Target, bacterial large ribosomal subunit protein uL18: MNKKKRGRDRRKFRVRKKVAGSKERPRMSVFRSLNHMTVQFIDDDTGTTLAAVSTCEKDLASMKGRTACVGAKRVGELAAERAKAKGIEKVVFDRNGYRYHGRIKSLADAAREKGLQF

Starting antibody Fv, with its heavy (HC) and light (LC) chains each numbered sequentially: VH: EVQLLESGGGLVQPGGSLRLSCAASGFTFSDYDMSWVRQAPGKGLEWVSAISGGGDKTYYADSVKGRFTISRDNSKNTLYLQMNSLRAEDTAVYYCAKLAMALDYWGQGTLVTVSS VL: DIQMTQSPSSLSASVGDRVTITCRASQSIYGNLNWYQQKPGKAPKLLIYAARMLQSGVPSRFSGSGSGTDFTLTISSLQPEDFATYYCQQFINSPYSTFGQGTKVEIK

Predicted structure:
Amino acid sequence: MNKKKRGRDRRKFRVRKKVAGSKERPRMSVFRSLNHMTVQFIDDDTGTTLAAVSTCEKDLASMKGRTACVGAKRVGELAAERAKAKGIEKVVFDRNGYRYHGRIKSLADAAREKGLQF
Amino acid sequence: EVQLLESGGGLVQPGGSLRLSCAASGFTFSDYDMSWVRQAPGKGLEWVSAISGGGDKTYYADSVKGRFTISRDNSKNTLYLQMNSLRAEDTAVYYCAKLAMALDYWGQGTLVTVSS
Amino acid sequence: DIQMTQSPSSLSASVGDRVTITCRASQSIYGNLNWYQQKPGKAPKLLIYAARMLQSGVPSRFSGSGSGTDFTLTISSLQPEDFATYYCQQFINSPYSTFGQGTKVEIK
Repeated sequence: MNKKKRGRDRRKFRVRKKVAGSKERPRMSVFRSLNHMTVQFIDDDTGTTLAAVSTCEKDLASMKGRTACVGAKRVGELAAERAKAKGIEKVVFDRNGYRYHGRIKSLADAAREKGLQF
Repeated sequence: EVQLLESGGGLVQPGGSLRLSCAASGFTFSDYDMSWVRQAPGKGLEWVSAISGGGDKTYYADSVKGRFTISRDNSKNTLYLQMNSLRAEDTAVYYCAKLAMALDYWGQGTLVTVSS
Repeated sequence: DIQMTQSPSSLSASVGDRVTITCRASQSIYGNLNWYQQKPGKAPKLLIYAARMLQSGVPSRFSGSGSGTDFTLTISSLQPEDFATYYCQQFINSPYSTFGQGTKVEIK
């Protein structure tokens, strides 16, 4: 079992409170794979996605540094811009079991610098 | 525009070896991790192996670890799967797939039959 | 490790029906769930990634929901081209993954 797999396994055994968003304070849900990141702003009351960013998008798929923290910073900036364009300023951050460091931290820090509150 | 074309499948006896190839085009090959996924006749999908874009990290399902070796040649835009010590349960259609957030593009598959 | 169980294993439906397929993980995978469609003799096609994200080119009648252990793929109004087998895939520790056993959607 590799280092990342074991780390995720340990985190999944901890008791966690369910994170939920609303239209007024959507859930900012972040996912990563080895090569990509996706951010969704979710209204859990209606089950709808209000805004999203994915590095799978045409303009982001070939950006320099996509798989590194500098790419995660760009994703966080764009996520904040799109959220604010939809009137979203306050969110609940959902890291989906990933540790708060590396790409996840870079994304979150950039979103905060662009004005998202969480 | 993304195209993946597997080749190298065929009939082989138990204990034998085969090497599968997957020719890729329509994307910057070295930027993407690649996977092999197999499907036994009439059965579901089983993840087999993956390799990082640079080729420096490899991953295997327990069922093939030690017998199969994934590799890539980025100068030829080609993914490989070396299959050794083949068993009847390895009989399947083998797909190569491009890995983004998920397996977003798949080849047509190549059939490997392991039988005496 | 993580087992993925789909329900039902098969179903019959008519064009225009709302179809719901479920996928259950043996332990929490948060939102790390993908859905694929496979027609006979063809390779699988990605429909949805990260539980809810619609892949480019996939019709909006497909949607995904769920988090934790329970996930749903919904086809809001079944079309003739949607008769296929559907697979979920957990991806919590990418690139390691496991697939569900499949759900076959047939013409009633």

All structures and outcomes here come from computation, not from experiment.

Problem: The first mutant is HC Ser30Asp + HC Gly53Asp + LC Arg52Leu. Neither HC residue has a steady target contact. LC Arg52, in CDR-L2, packs on target Ile42, hydrogen-bonds to the Gly47 backbone and lies near Arg27. What do these edits do?

Solution: The mutant is predicted to bind better and becomes the parent, the design that new edits build on. LC Leu52 keeps the Ile42 contact, HC Asp53 grazes target Asn35, and HC Asp30 makes no steady contact. Relief of repulsion from target Arg27 may contribute, but no edit is tested alone.

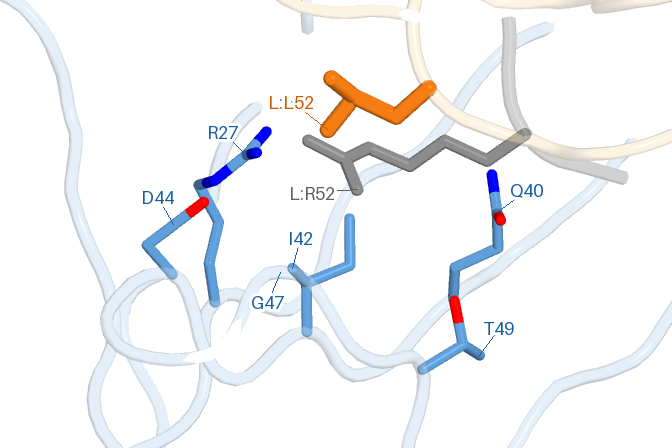
LC Arg52Leu near target Arg27, Ile42 and Gly47, with the old side chain gray, the new one orange and target residues blue. Throughout, dashed lines are the polar contacts of just the one model drawn; some don't hold up in repeat predictions, and the text doesn't count them.

Problem: LC Tyr30, in CDR-L1, rests against target Arg16, Asn96 and Gly97. How does LC Tyr30Glu fare?

Solution: It ranks far lower, with no reliable pose, so the parent stays. A nearby arginine might seem to suit glutamate, but the ring's broad packing surface probably matters more.

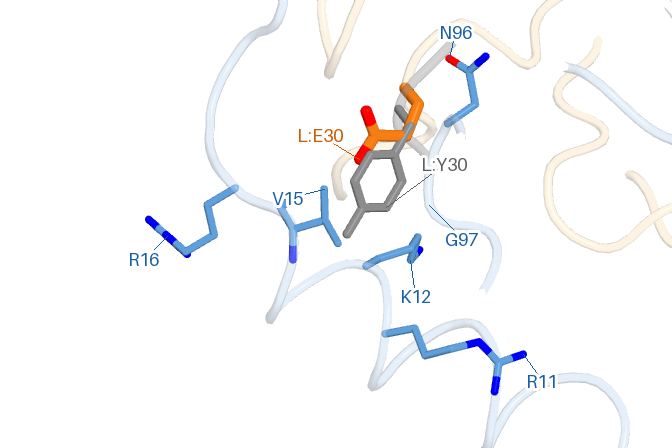
LC Tyr30Glu with target Arg16, Asn96 and Gly97.

Problem: LC Asn32, also in CDR-L1, packs on target Phe31 and hydrogen-bonds to Tyr98. What is the effect of LC Asn32Leu?

Solution: The predicted effect is strongly negative, and the edit is dropped. The pose is uncertain, but leucine is similar in size and cannot form side-chain hydrogen bonds, which suggests that the amide matters.

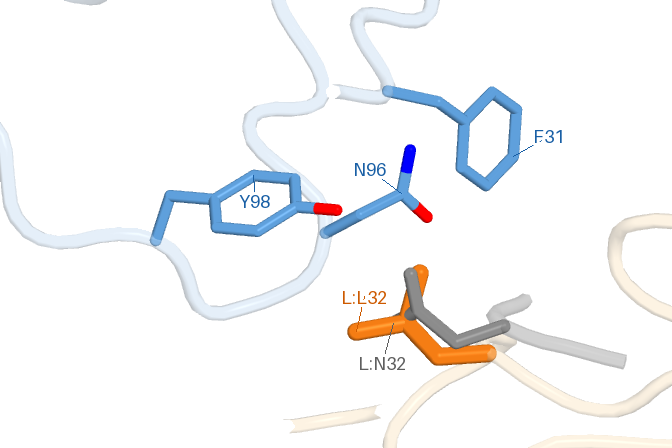
LC Asn32Leu with target Phe31, Asn96 and Tyr98.

Problem: HC Met101, in CDR-H3, lies against target Phe31, Arg32, His36 and Met37. What does HC Met101Ile change?

Solution: The edit is predicted to be harmless but no gain, so methionine stays. Isoleucine keeps those contacts and adds target Thr38, while LC Phe91 packs on target Phe31. Either hydrophobic side chain seems able to cover this patch.

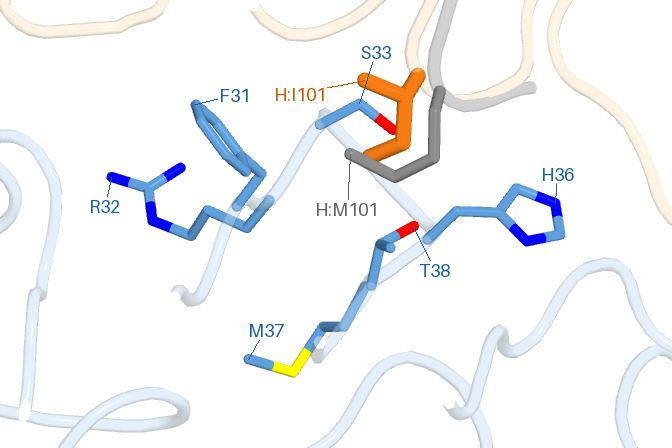
HC Met101Ile with target Phe31, Arg32, His36, Met37 and Thr38.

Problem: HC Asp33, in CDR-H1, packs on target Leu34 and Asn35 and hydrogen-bonds to the latter. HC Asp53 grazes Asn35, and HC Leu99 has no steady contact. How does HC Asp33Ser + HC Asp53Asn + HC Leu99Ile compare?

Solution: It is predicted to bind worse and is set aside. No dependable pose emerges. Serine may be too short to reach target Asn35, and two negative charges facing a basic protein are gone, but the causes cannot be separated.

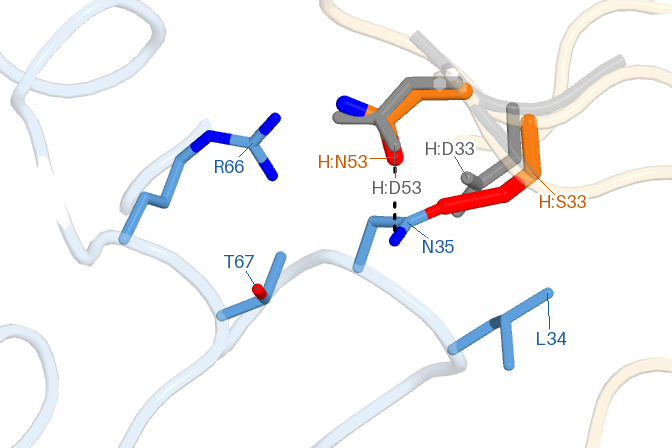
HC Asp33Ser + HC Asp53Asn with target Leu34, Asn35 and Arg66.

Problem: The framework residue LC Tyr49 only brushes Thr38, on a target strand. What happens with LC Tyr49Trp?

Solution: The edit is predicted to be helpful and joins the parent. Tryptophan packs on target Thr38, probably because its larger ring closes a gap. Elsewhere, HC Asp31 gains a backbone hydrogen bond with target His36.

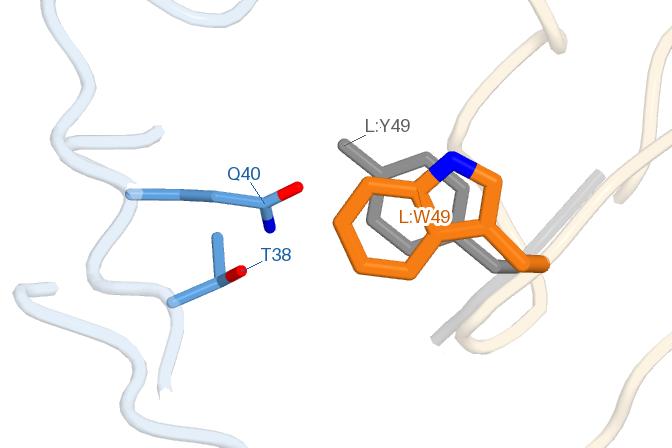
LC Tyr49Trp with target Thr38 and Gln40.

Problem: LC Ser28 has no steady contact, and LC Phe91, in CDR-L3, lightly touches target Phe31, Arg32 and Tyr98. Where does LC Ser28Gln + LC Phe91Tyr rank?

Solution: It ranks much lower, and neither edit is kept. LC Gln28 makes no steady contact, and LC Tyr91 only grazes target Phe31. LC Ser94 loses its hold on target Ser33 and Leu34, and HC Asp31 its bond to His36. The added hydroxyl may shift the fit, though it is not tested alone.

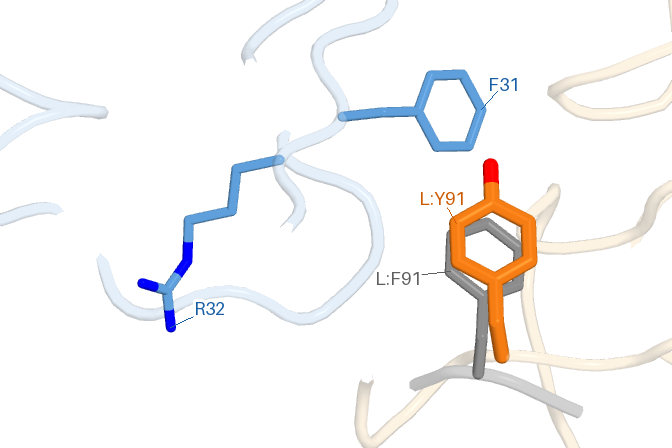
LC Phe91Tyr with target Phe31 and Arg32.

Problem: In the current parent, HC Asp53 in CDR-H2 forms a salt bridge with target Arg66, and LC Tyr30 packs on target Arg16 and Asn96. What follows from HC Asp53Glu + LC Tyr30Phe?

Solution: Predicted to bind better, this mutant becomes the parent. Glutamate retains the salt bridge, and phenylalanine packs on target Arg16, Asn96 and Gly97. The credit cannot be divided, but the ring appears not to need its hydroxyl.

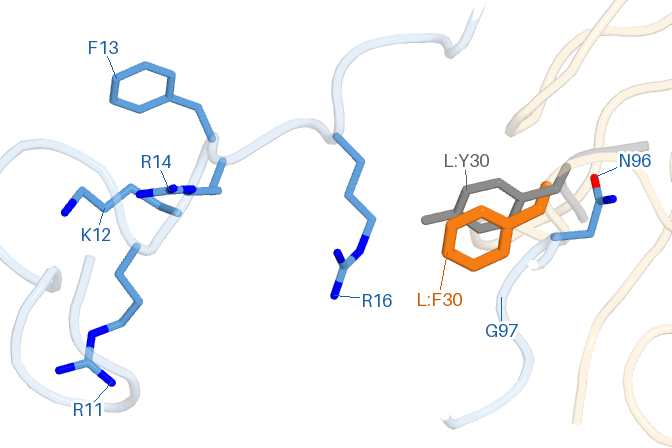
LC Tyr30Phe with target Arg16, Asn96 and Gly97.

Problem: HC Ala100, in CDR-H3, makes a backbone hydrogen bond with target Ser33. LC Pro95, in CDR-L3, packs on target Leu34. How does HC Ala100Thr + LC Pro95Ala do?

Solution: The pair is predicted to be very harmful and is discarded. With no trustworthy pose, the cause is open: threonine may crowd the interface, or losing proline may loosen CDR-L3.

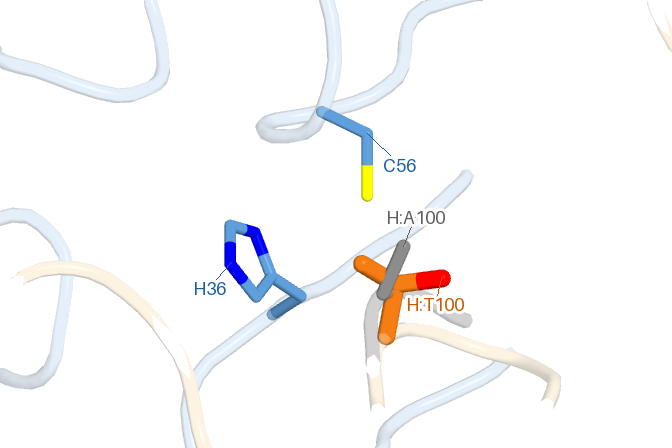
HC Ala100Thr with target His36 and Cys56.

Problem: HC Asp33 now hydrogen-bonds to both the side chain and backbone of target Asn35. It also packs on target Leu34, as does HC Tyr59 in CDR-H2. What about HC Asp33Leu + HC Tyr59Val?

Solution: Predicted binding is far worse, and the parent stands. The pose is unresolved. Leucine cannot supply those hydrogen bonds, and valine offers less packing surface, so either could be responsible.

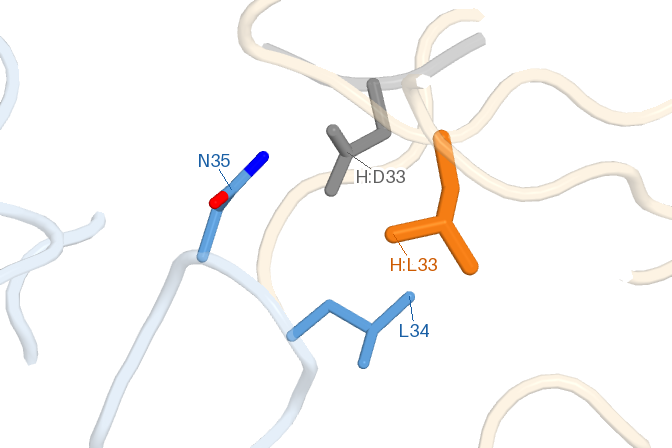
HC Asp33Leu with target Leu34 and Asn35.

Problem: HC Tyr32 packs on target His36, HC Met101 covers the patch around target Phe31, and LC Trp49 meets target Thr38. How does HC Tyr32Asp + HC Met101Ile + LC Trp49Tyr rank?

Solution: It ranks far below the parent, which is retained. HC Asp32 pairs with target Arg66, but HC Glu53 loses that salt bridge and HC Asp31 loses target His36 and Ala61. LC Tyr49 only skims target Thr38 and Ser54. HC Ile101 keeps its contacts and was neutral alone, so the other two edits are likelier causes.

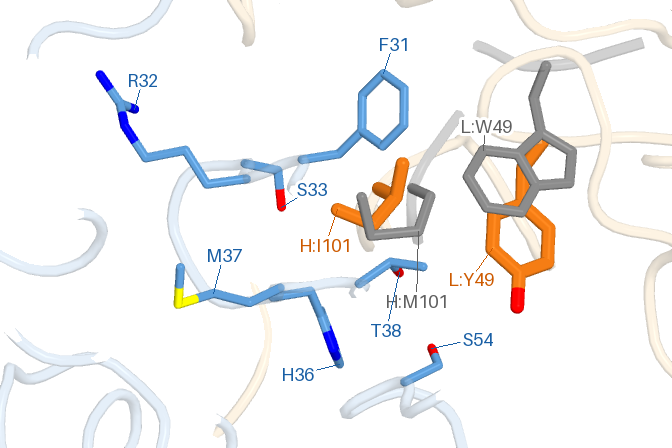
HC Met101Ile + LC Trp49Tyr with target Phe31, His36, Thr38 and Ser54.

Problem: HC Asp33 and LC Pro95 both touch the target loop carrying Leu34 and Asn35. What is the effect of HC Asp33Asn + LC Pro95Arg?

Solution: The predicted effect is strongly negative, so both are dropped. No convincing pose is found. Asparagine removes a charge, while arginine puts a long, charged chain at a hydrophobic contact; either might disturb the fit.

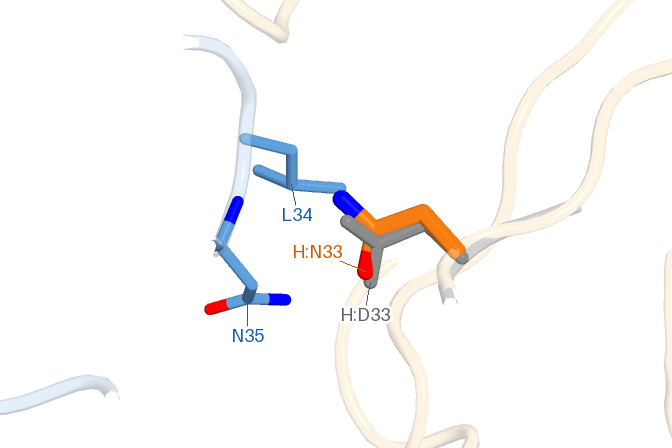
HC Asp33Asn, laid onto the parent's pose, with target Leu34 and Asn35.

Problem: HC Ser52, in CDR-H2, grazes target Leu34 and Asn35. LC Asn32 packs on target Phe31 and hydrogen-bonds to Tyr98 and the Asn96 backbone. How does HC Ser52Thr + LC Asn32Tyr fare?

Solution: It is predicted to bind much worse and is not kept. HC Thr52 packs on target Leu34, and LC Tyr32 on target Phe31, Asn96 and Tyr98, but both hydrogen bonds vanish. Their loss is a plausible cause, although the threonine may share the blame.

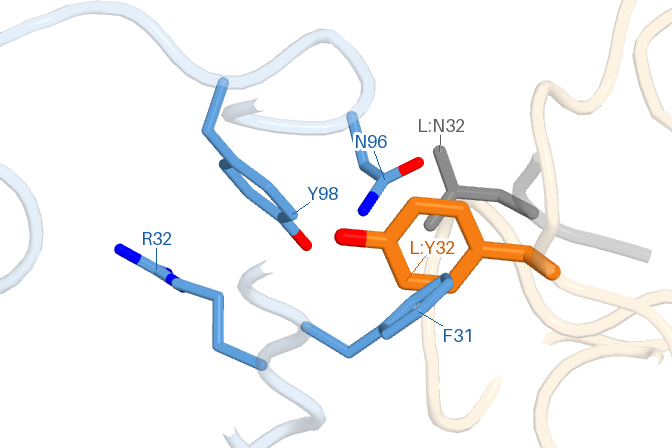
LC Asn32Tyr with target Phe31, Asn96 and Tyr98.

Problem: LC Pro95 sits against target Leu34. What does LC Pro95Leu do alone?

Solution: It ranks far lower and yields no reliable pose, so proline stays. Hydrophobicity is apparently not enough; proline's compact, rigid ring probably shapes CDR-L3 for this contact.

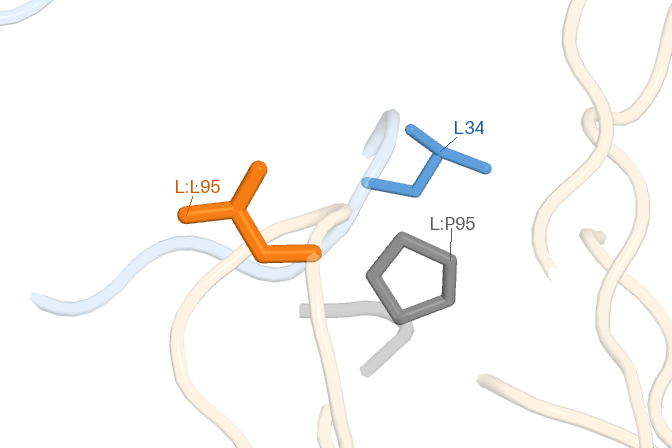
LC Pro95Leu, laid onto the parent's pose, with target Leu34.

Problem: In CDR-H1, HC Asp31 makes backbone hydrogen bonds with target His36 and Arg66 and packs on Ala61. HC Tyr32 meets target His36, and HC Asp33 holds target Asn35. What about HC Asp31Asn + HC Tyr32Thr + HC Asp33Asn?

Solution: Together they are predicted to be very harmful, leaving the parent unchanged. HC Asn31 merely brushes target Ala61, Ser62 and Arg66, and HC Thr32 has no steady contact. HC Asn33 keeps target Leu34 and one bond to Asn35 but loses the backbone bond. The loop's grip seems to loosen throughout.

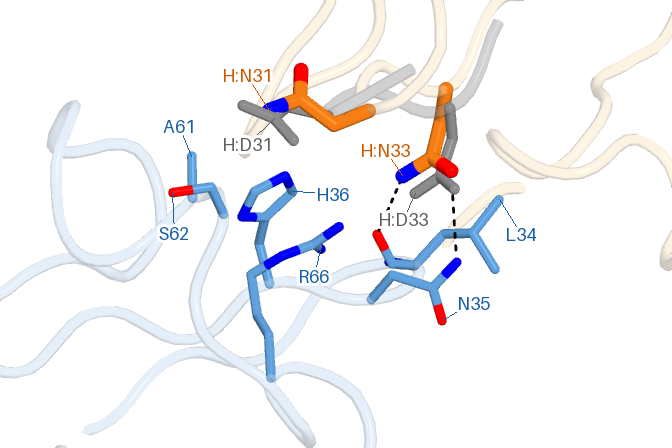
HC Asp31Asn + HC Asp33Asn with target Asn35, His36, Ala61 and Arg66.

Problem: LC Asn32 lies against target Phe31 while hydrogen-bonding to Asn96 and Tyr98. How does LC Asn32Phe compare?

Solution: Predicted binding is far worse, and the edit is dropped. The pose is uncertain, but as with leucine and tyrosine, packing probably cannot replace the amide's hydrogen bonds.

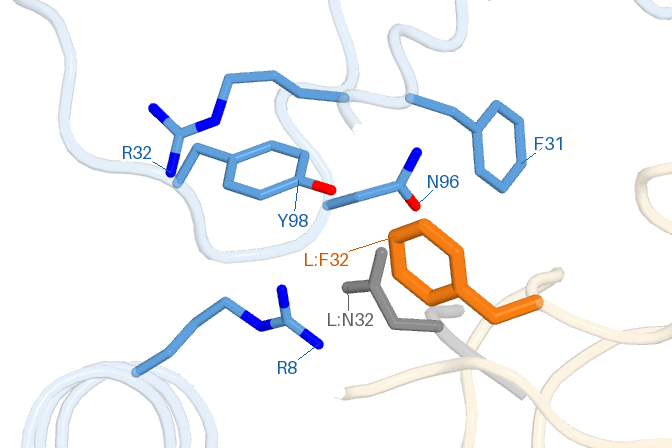
LC Asn32Phe with target Phe31, Asn96 and Tyr98.

The best design carries HC Ser30Asp + HC Gly53Glu + LC Tyr30Phe + LC Tyr49Trp + LC Arg52Leu. It ranks far higher than the start, with a confidently modelled interface.

Its sequence is: VH: EVQLLESGGGLVQPGGSLRLSCAASGFTFDDYDMSWVRQAPGKGLEWVSAISEGGDKTYYADSVKGRFTISRDNSKNTLYLQMNSLRAEDTAVYYCAKLAMALDYWGQGTLVTVSS VL: DIQMTQSPSSLSASVGDRVTITCRASQSIFGNLNWYQQKPGKAPKLLIWAALMLQSGVPSRFSGSGSGTDFTLTISSLQPEDFATYYCQQFINSPYSTFGQGTKVEIK

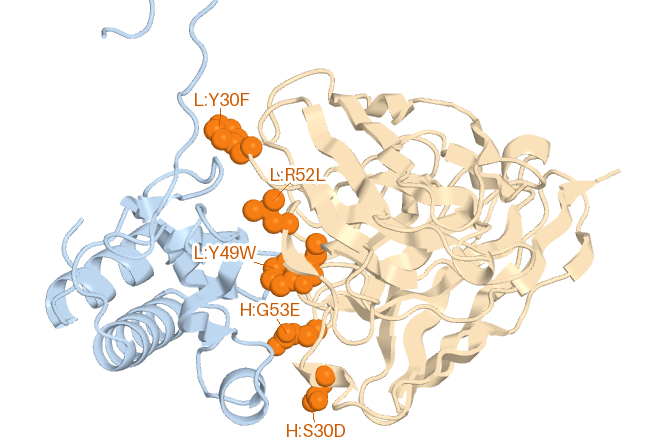
The final complex, with the target pale blue, the binder pale orange and side chains that differ from the start as orange spheres.

The predictions favor a hydrophobic residue, Met or Ile, at HC 101 over the target's Phe31 patch, tryptophan at LC 49 against target Thr38, and an aromatic ring at LC 30 beside target Arg16. They also favor keeping LC Asn32 to hydrogen-bond with target Asn96 and Tyr98, and LC Pro95 against target Leu34.

Combined edits give weaker support for HC Asp31, Tyr32 and Asp33 along the target's Leu34 to His36 loop, for HC Tyr59, HC Ala100 and LC Phe91, for an acid at HC 53 facing target Arg66, and for an uncharged LC 52. They argue against trading hydrogen bonds for bulk, or giving up a well-packed ring merely to add an acid near an arginine.